The target is a polymerase nucleotidyl transferase domain-containing protein from Actinomycetes, possibly a single domain of it. The binder is an antibody Fv.

Target sequence: MTIDFDTLMPQLRALCEKYDVVELSVFGSVARGSDGPDSDVDLLYLLKPDTQIGLEFFGFQEELEDLLGRKVDVVPKKYLHWFIRDAVLAEAKDLHVAA

Starting design: VH: QVQLVQSGAEVKKPGSSVKVSCKASGGTFSKSLVSWVRQAPGQGLEWMGWIIPDYGITNYAQKFQGRVIITADESSNTAYMELNSLKSEDTAVYYCAKGRVNLIENSSQGGGLDFPIWGQGTMVTVSS VL: DIVLTQTPLSLPVSLGDQASISCRSSQSLLQSDGNTYLHWYLQKPGQSPKLLIYKVSNRASGVPDRFSGSGSGTDFTLKISRVEAEDLGVYFCSQVTYDGVYTFGAGTKLELK

Predicted structure:
Amino acid sequence: MTIDFDTLMPQLRALCEKYDVVELSVFGSVARGSDGPDSDVDLLYLLKPDTQIGLEFFGFQEELEDLLGRKVDVVPKKYLHWFIRDAVLAEAKDLHVAA
Amino acid sequence: QVQLVQSGAEVKKPGSSVKVSCKASGGTFSKSLVSWVRQAPGQGLEWMGWIIPDYGITNYAQKFQGRVIITADESSNTAYMELNSLKSEDTAVYYCAKGRVNLIENSSQGGGLDFPIWGQGTMVTVSS
Amino acid sequence: DIVLTQTPLSLPVSLGDQASISCRSSQSLLQSDGNTYLHWYLQKPGQSPKLLIYKVSNRASGVPDRFSGSGSGTDFTLKISRVEAEDLGVYFCSQVTYDGVYTFGAGTKLELK
Repeated sequence: MTIDFDTLMPQLRALCEKYDVVELSVFGSVARGSDGPDSDVDLLYLLKPDTQIGLEFFGFQEELEDLLGRKVDVVPKKYLHWFIRDAVLAEAKDLHVAA
Repeated sequence: QVQLVQSGAEVKKPGSSVKVSCKASGGTFSKSLVSWVRQAPGQGLEWMGWIIPDYGITNYAQKFQGRVIITADESSNTAYMELNSLKSEDTAVYYCAKGRVNLIENSSQGGGLDFPIWGQGTMVTVSS
Repeated sequence: DIVLTQTPLSLPVSLGDQASISCRSSQSLLQSDGNTYLHWYLQKPGQSPKLLIYKVSNRASGVPDRFSGSGSGTDFTLKISRVEAEDLGVYFCSQVTYDGVYTFGAGTKLELK
């Protein structure tokens, strides 16, 4: 079944704020609505400028998996490969954008 | 060693559709770029499009935009190419080909965006 | 789309000859990451294409060192130092750049005189 992001939005926002994530988007089969129950959730993230990533950032993926009940792949937008950048960005759907 | 095994030859009428399958054997499509390339009799290679099965992300050659649909089923390690509104000039051998892809720029893991592994080809004949 | 022009289209040789095949692109293939994604394939009669050279000059696994690739920008060359019978077939160059679109050259047929 498709993930209900609207219901989970408060917890997603809280996780993003905890880890200094200013943008979180979904792409891939979940973004297109073609996902199955076992599909990975592919997330694109952007950190606050000058954020240093420590070992604690591994917890972001784990907490997202706990929240969504699915395997999660977190991909940094800043280092997205040029080969797929336009294709990923064209289908990505924002879940969180900090003001 | 990963092998790509394609579905068998097909004979089609103009205006119909064809769907060719490409199954990975001895491996998976994880972190893979899967491309479809065709070759008309006596002609060169023509790229049609690719898919990254992990994410379902596709890109199509402009010539085929609107007629080709490339999909993948991760659970069966199978990619598909569907070509609609067939014409006689679509008579060709259709190849699937696979290489590595990484979403994050990393020179130590980066493939060449080349295709080291090819299927055996599927002949599609479009005739009245 | 980036056009790749191969010359010659037909290259008759004797076994043991050196062979040289040119691929010229309609625009520079240098990417922002400093790489050039120009590849060479060999298709022997009745077979699928086989990767020979990736990223201009890197030999694929199992490819003999008599094959070498060179070039930059818009001009690329595949050389075979001593042609063997197993080298006969059609050679294609291929590229991908910023828009993720692949193109192939028209092919060069390496054949016996």

The site centers on a target loop running from Y79 to I84, with strand residues such as D42, D73 and P76 and helical residues such as R32 and R85 nearby. Binder residues carry H: for the heavy chain or L: for the light chain, numbered sequentially along each; unprefixed residues belong to the target. All structures and binding effects here come from prediction, and none from a laboratory test.

## Trial 1

If the binder is edited by L:Q31A, it is predicted to bind more strongly. This CDR-L1 position packs on W82 both before and after, so the contacts do not explain the gain. Possibly a methyl group suits the indole ring better than a flexible, polar glutamine. The variant becomes the working design.

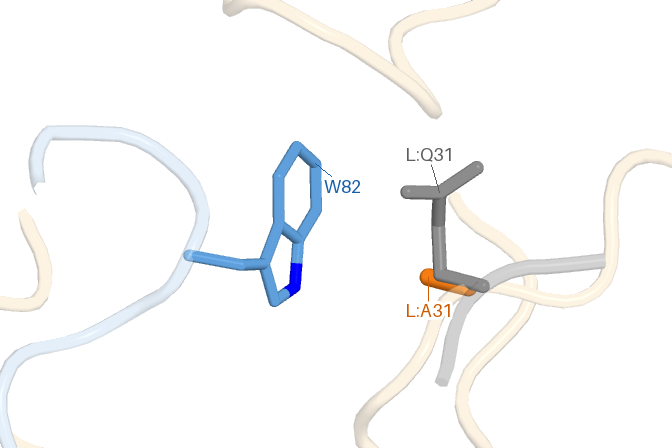
L:Q31A beside W82, with the old side chain in gray, the new one in orange and the target in blue. Only one of the repeated predictions is pictured each time, with dashes for its possible hydrogen bonds; only those that persist from model to model count as bonds in the text.

## Trial 2

With L:Y98K/L:G100K, the binder is expected to bind about as tightly. In CDR-L3, position 98 only grazes W82 as either residue. L:K100 reaches further than glycine, packing on W82 and F83 and forming a salt bridge with D86. These contacts bring no net gain, and the pair is set aside.

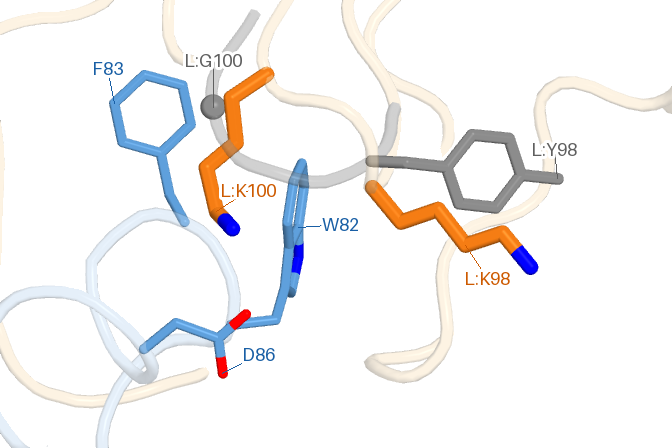
L:G100K and L:Y98K with W82, F83 and D86.

## Trial 3

Per the model, H:I57V/L:A31T/L:Y98Q/L:Y102V probably lowers affinity. L:T31 and L:Q98 pack on W82, but H:V57 gives up F27 and only brushes A87. L:V102 loses the tyrosine's packing on F83, and L:V96 also leaves that ring. Reduced cover for F83 may be the cost, despite new salt bridges from H:K31 to D42 and D73. The working design stands.

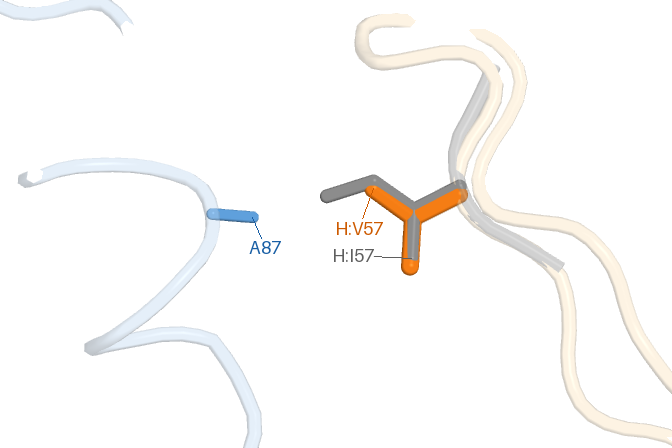
H:I57V near A87, with the old binder laid onto the new pose.

## Trial 4

Put simply, H:W50L/H:L113M/L:Y37F/L:D99N makes the predicted hold on the target far weaker. The complex cannot be placed reliably, so only the old contacts are informative: H:W50 on F83, L:Y37 on W82 and H:L113 on both. Disturbing this aromatic pocket may outweigh any relief from removing the L:D99 charge near D86. The set is dropped.

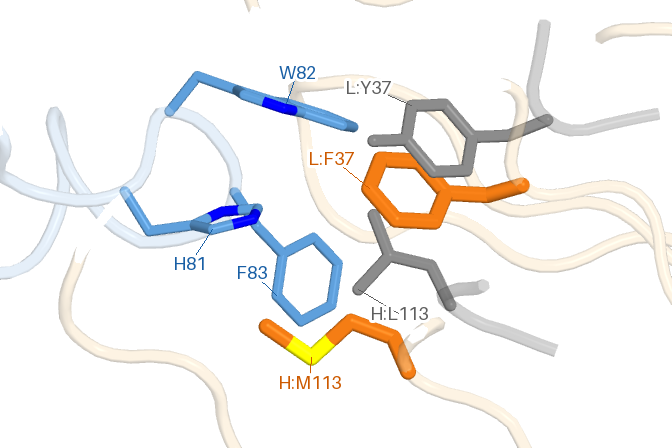
H:L113M and L:Y37F with H81, W82 and F83.

## Trial 5

If the binder takes H:N102P/H:I104V/H:Q109K/L:G100K, it is expected to bind more strongly. In CDR-H3, H:P102 still packs on H81, H:V104 still packs on P76, and position 109 remains without a stable contact. L:K100 packs on F83 and hydrogen-bonds to its backbone. Nearby, H:K31 pairs with D42 and D73, while H:D54 takes over the backbone hydrogen bond to R32 from H:Y55, which leaves F27 and D42 and now rests on E91.

Proline may stiffen the loop, and the new polar contacts may help, but no single substitution can be credited. All four enter the working design.

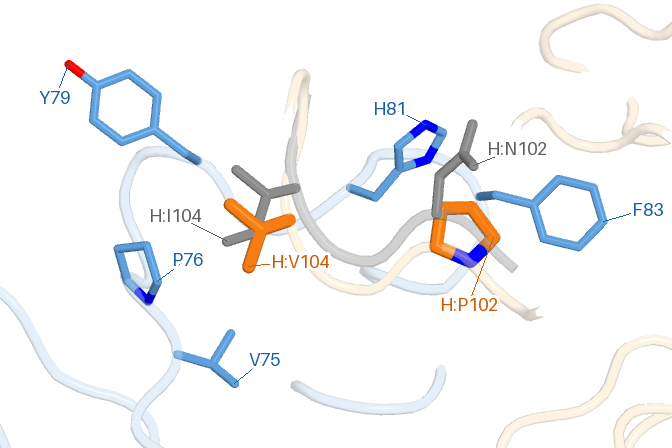
H:I104V and H:N102P with V75, P76, Y79, H81 and F83.

## Trial 6

With H:Y55W/H:V101I/H:V104T/L:Y37V, predicted binding stays about level. In CDR-H2, H:W55 spreads over I84, A87 and V88 and hydrogen-bonds to E91, and H:T104 keeps P76. However, H:I101 only skims I84, and L:V37 loses the tyrosine's hydrogen bond to H81 and its packing on W82. Gains and losses may cancel. Nothing is kept.

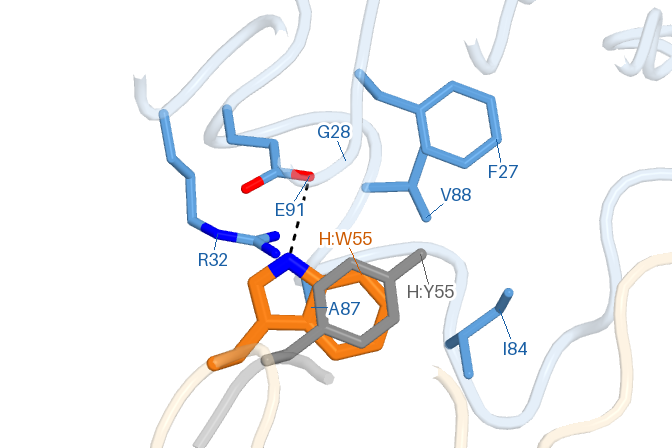
H:Y55W with F27, R32, I84, A87, V88 and E91.

## Trial 7

The model suggests that H:D54Y/H:Y55S/H:L103I/H:L113Y sharply lowers affinity. No dependable pose emerges. H:L103 had packed on I84 and hydrogen-bonded to H81, backbone to backbone. Branching next to the backbone could disturb that pairing, and a tyrosine at H:113 could crowd W82 and F83, though neither idea is tested alone. The set is discarded.

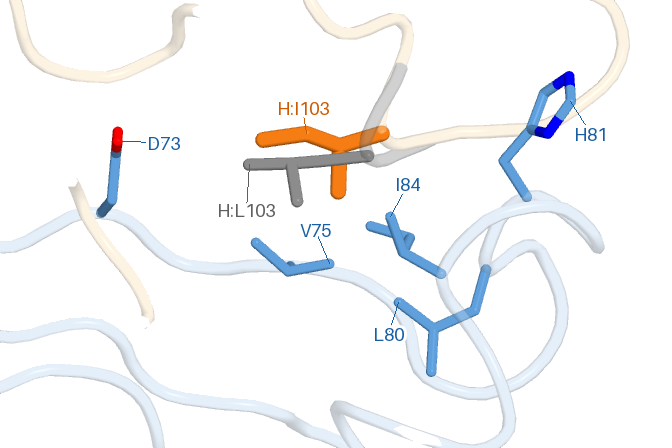
H:L103I with D73, V75, L80, H81 and I84.

## Trial 8

In short, H:E105P/L:A31I leaves the binder sticking about as before in the prediction. H:P105 keeps its packing on H81 but loses the contacts with Y79, including the backbone hydrogen bond, and the salt bridge with R85. L:I31 still packs on W82. The glutamate's contacts look dispensable here, perhaps offset as H:Y55 gains I84, A87 and a hydrogen bond to E91. The working design is unchanged.

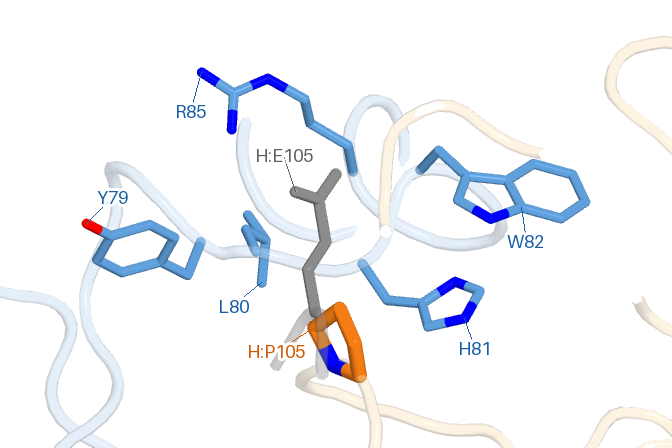
H:E105P with Y79, H81, W82 and R85.

## Trial 9

If edited by H:G111H/L:A31G/L:T97S/L:Y98K, the binder is predicted to bind about as strongly. Position H:111 stays off the target, and L:97 and L:98 remain at the fringe of W82. L:G31 loses alanine's packing on that ring, which suggests this small contact is not essential. None is carried forward.

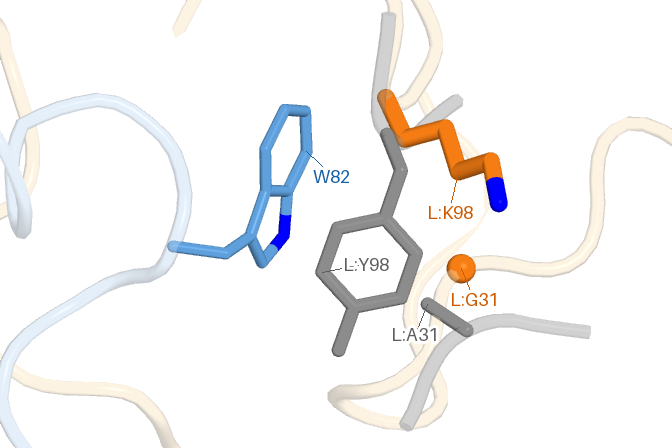
L:Y98K and L:A31G near W82.

## Trial 10

With H:V101S/H:L113N/L:Y37L/L:T97E, the binder is expected to bind far less tightly. Its placement becomes uncertain. Polar side chains replace the hydrophobic ones that met I84, W82 and F83 from CDR-H3, and leucine cannot make the hydrogen bond from L:37 to H81. A poorer match to this greasy surface is a plausible cause. The working design stays.

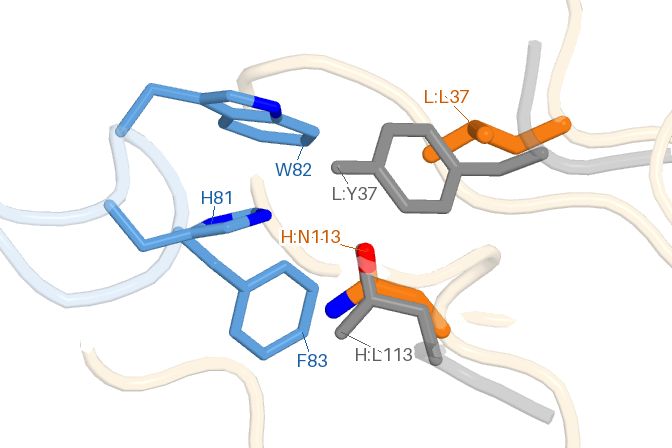
H:L113N and L:Y37L with H81, W82 and F83.

## Trial 11

Per the model, H:Y55T/H:P102H/L:S32R/L:Y98I probably lowers affinity a great deal. L:R32 and L:I98 add packing on W82, and H:T55 trades E91 for a backbone hydrogen bond to R32. But H:H102 only grazes H81 and I84, H:E105 loses its packing on Y79 and its salt bridge with R85, and L:K100 loses its bond to the F83 backbone. CDR-H3 may sit less well without the proline. The set is dropped.

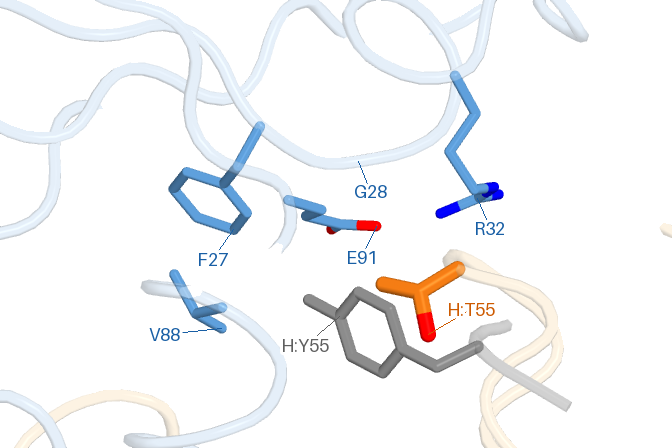
H:Y55T with F27, R32, V88 and E91.

## Trial 12

Put simply, H:P102N/H:E105W/L:D33I/L:T97F makes the modelled grip much weaker. H:N102 makes only glancing contact with H81 and I84. H:W105 retains Y79 and H81 but cannot pair with R85, and L:F97 stays marginal. L:I33 loses both the packing and the hydrogen bond that aspartate offered W82. Since trial 8 tolerates losing the R85 bridge, the lost proline and aspartate are likelier causes, though tryptophan's bulk could also matter. Nothing is kept.

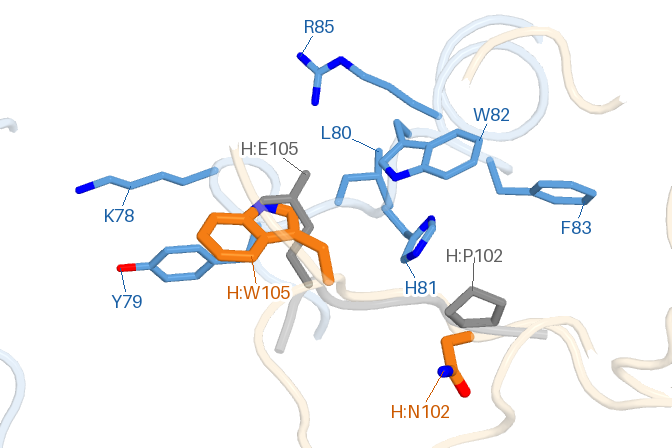
H:E105W and H:P102N with Y79, H81, W82, F83 and R85.

## Trial 13

If the binder receives H:G111N, it is expected to bind just as strongly. Neither residue holds a contact with the target, consistent with trial 9, so this part of CDR-H3 seems permissive. Glycine stays.

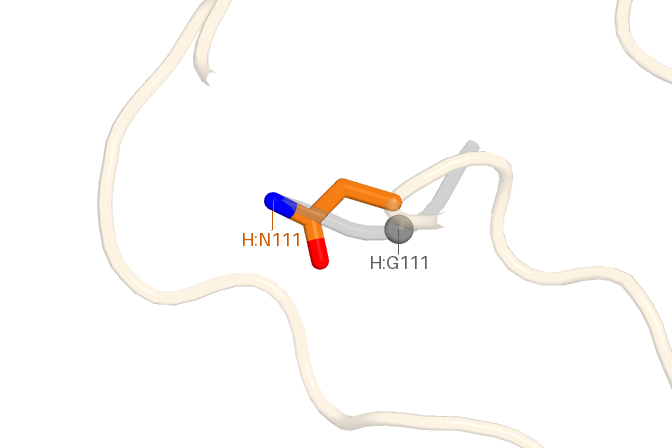
H:G111N, with no target residue close enough to draw.

## Trial 14

With H:D54Y/H:Y55M/H:V101A/H:L113I, the binder is predicted to bind about as tightly. H:Y54 keeps the backbone hydrogen bond to R32, H:M55 packs on F27, A87 and V88, and H:A101 loses I84. H:I113 preserves the packing on W82 and F83 and adds H81, suggesting that a branched aliphatic residue of leucine's size fits. The tolerance of H:D54Y also argues against it as the sole cause in trial 7. The working design stands.

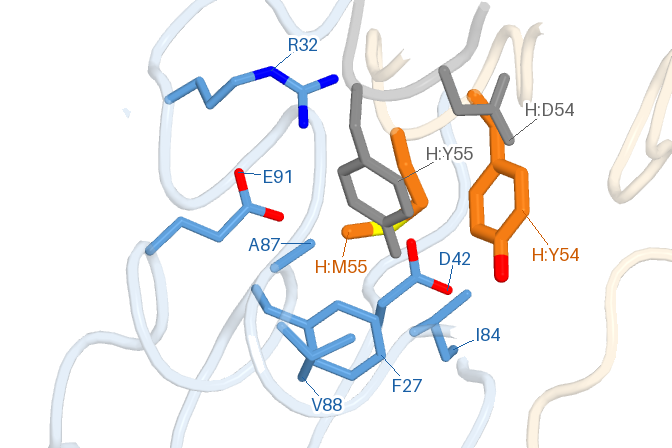
H:Y55M and H:D54Y with F27, R32, D42, A87, V88 and E91.

## Trial 15

According to the model, H:Y55G/L:Y98K probably boosts affinity. H:G55 gives up E91 and just brushes R32, while neighboring H:D54 exchanges its backbone hydrogen bond to R32 for a salt bridge. L:K98 remains at the edge of W82. Glycine may let CDR-H2 settle against the arginine, but the substitutions are not separated, and the same bridge appears in trial 6 without a net gain. Both join the working design.

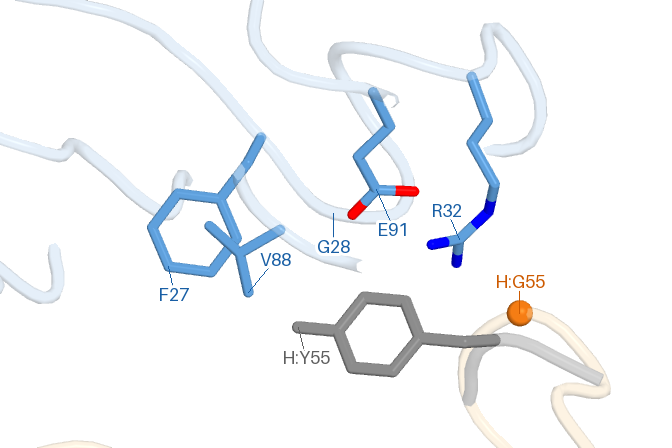
H:Y55G with F27, R32, V88 and E91.

## Trial 16

In plain terms, L:T97S leaves predicted binding about where it was. Threonine and serine both lie at the margin of W82, so the lost methyl group appears to matter little. Threonine is retained.

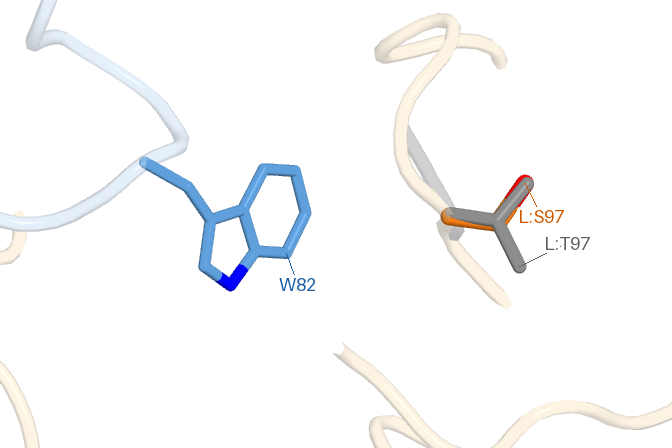
L:T97S near W82.

## Trial 17

If edited by H:G55Y/H:L103M/H:L113K/L:Y37F, the binder is predicted to bind far less strongly. H:Y55 reaches I84, A87 and E91, but H:D54 loses its salt bridge with R32. H:M103 keeps H81 and I84 and adds F27, while L:F37 packs on H81 and W82 without the hydrogen bond. H:K113 leaves W82 and F83 altogether, and a charge probably suits that hydrophobic spot poorly. The set is discarded.

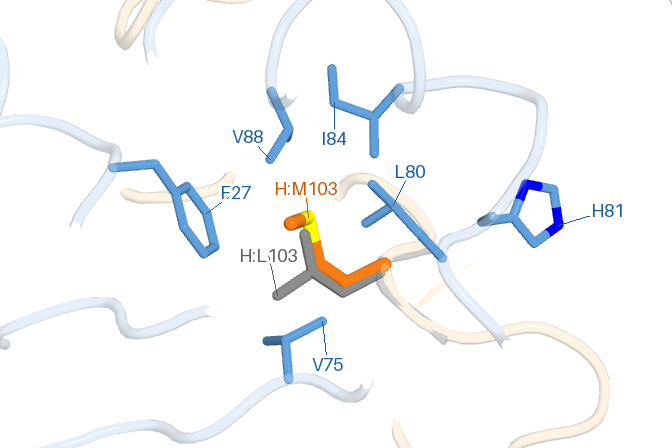
H:L103M with F27, V75, H81, I84 and V88.

## The resulting design

The best design is that of trial 15, carrying H:Y55G/H:N102P/H:I104V/H:Q109K/L:Q31A/L:Y98K/L:G100K. It is predicted to bind far better than the start, with a confidently modelled interface.

Final design: VH: QVQLVQSGAEVKKPGSSVKVSCKASGGTFSKSLVSWVRQAPGQGLEWMGWIIPDGGITNYAQKFQGRVIITADESSNTAYMELNSLKSEDTAVYYCAKGRVPLVENSSKGGGLDFPIWGQGTMVTVSS VL: DIVLTQTPLSLPVSLGDQASISCRSSQSLLASDGNTYLHWYLQKPGQSPKLLIYKVSNRASGVPDRFSGSGSGTDFTLKISRVEAEDLGVYFCSQVTKDKVYTFGAGTKLELK

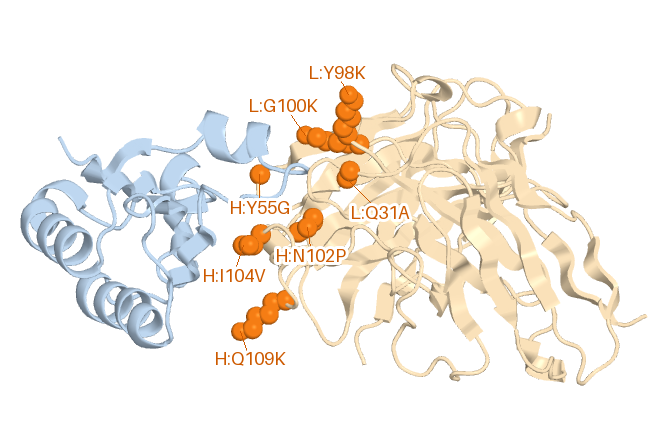
The final complex, with the target in pale blue, the binder in pale orange and side chains that differ from the start as orange spheres.

## What the target wants

The predictions favor hydrophobic cover for W82 and F83. H:L113 meets both, H:L33 and H:W50 pack on F83, and L:A31 and L:Y37 pack on W82. Polar partners line this patch: L:D33 for W82, L:Y37 for H81 and L:K100 for the F83 backbone. Only L:Q31A shows a predicted gain in isolation.

Along CDR-H3, they favor proline at H:102 against H81, leucine at H:103 against I84 with its backbone paired to H81, and a compact residue at H:104 on P76. At the rim, the best design matches charges, with H:K31 facing D42 and D73, H:D54 facing R32 beside a glycine, and H:E105 facing R85, although the acidic residues can be replaced in some combinations.

The predictions argue against anything but leucine or isoleucine at H:113, replacing H:P102, and removing partners of W82 and F83 such as H:W50, L:D33 or L:Y102. These warnings all rest on combined substitutions. Extra bulk at H:55 brings contacts without a predicted gain, and the changes tried alone at H:111 and L:97 make little difference.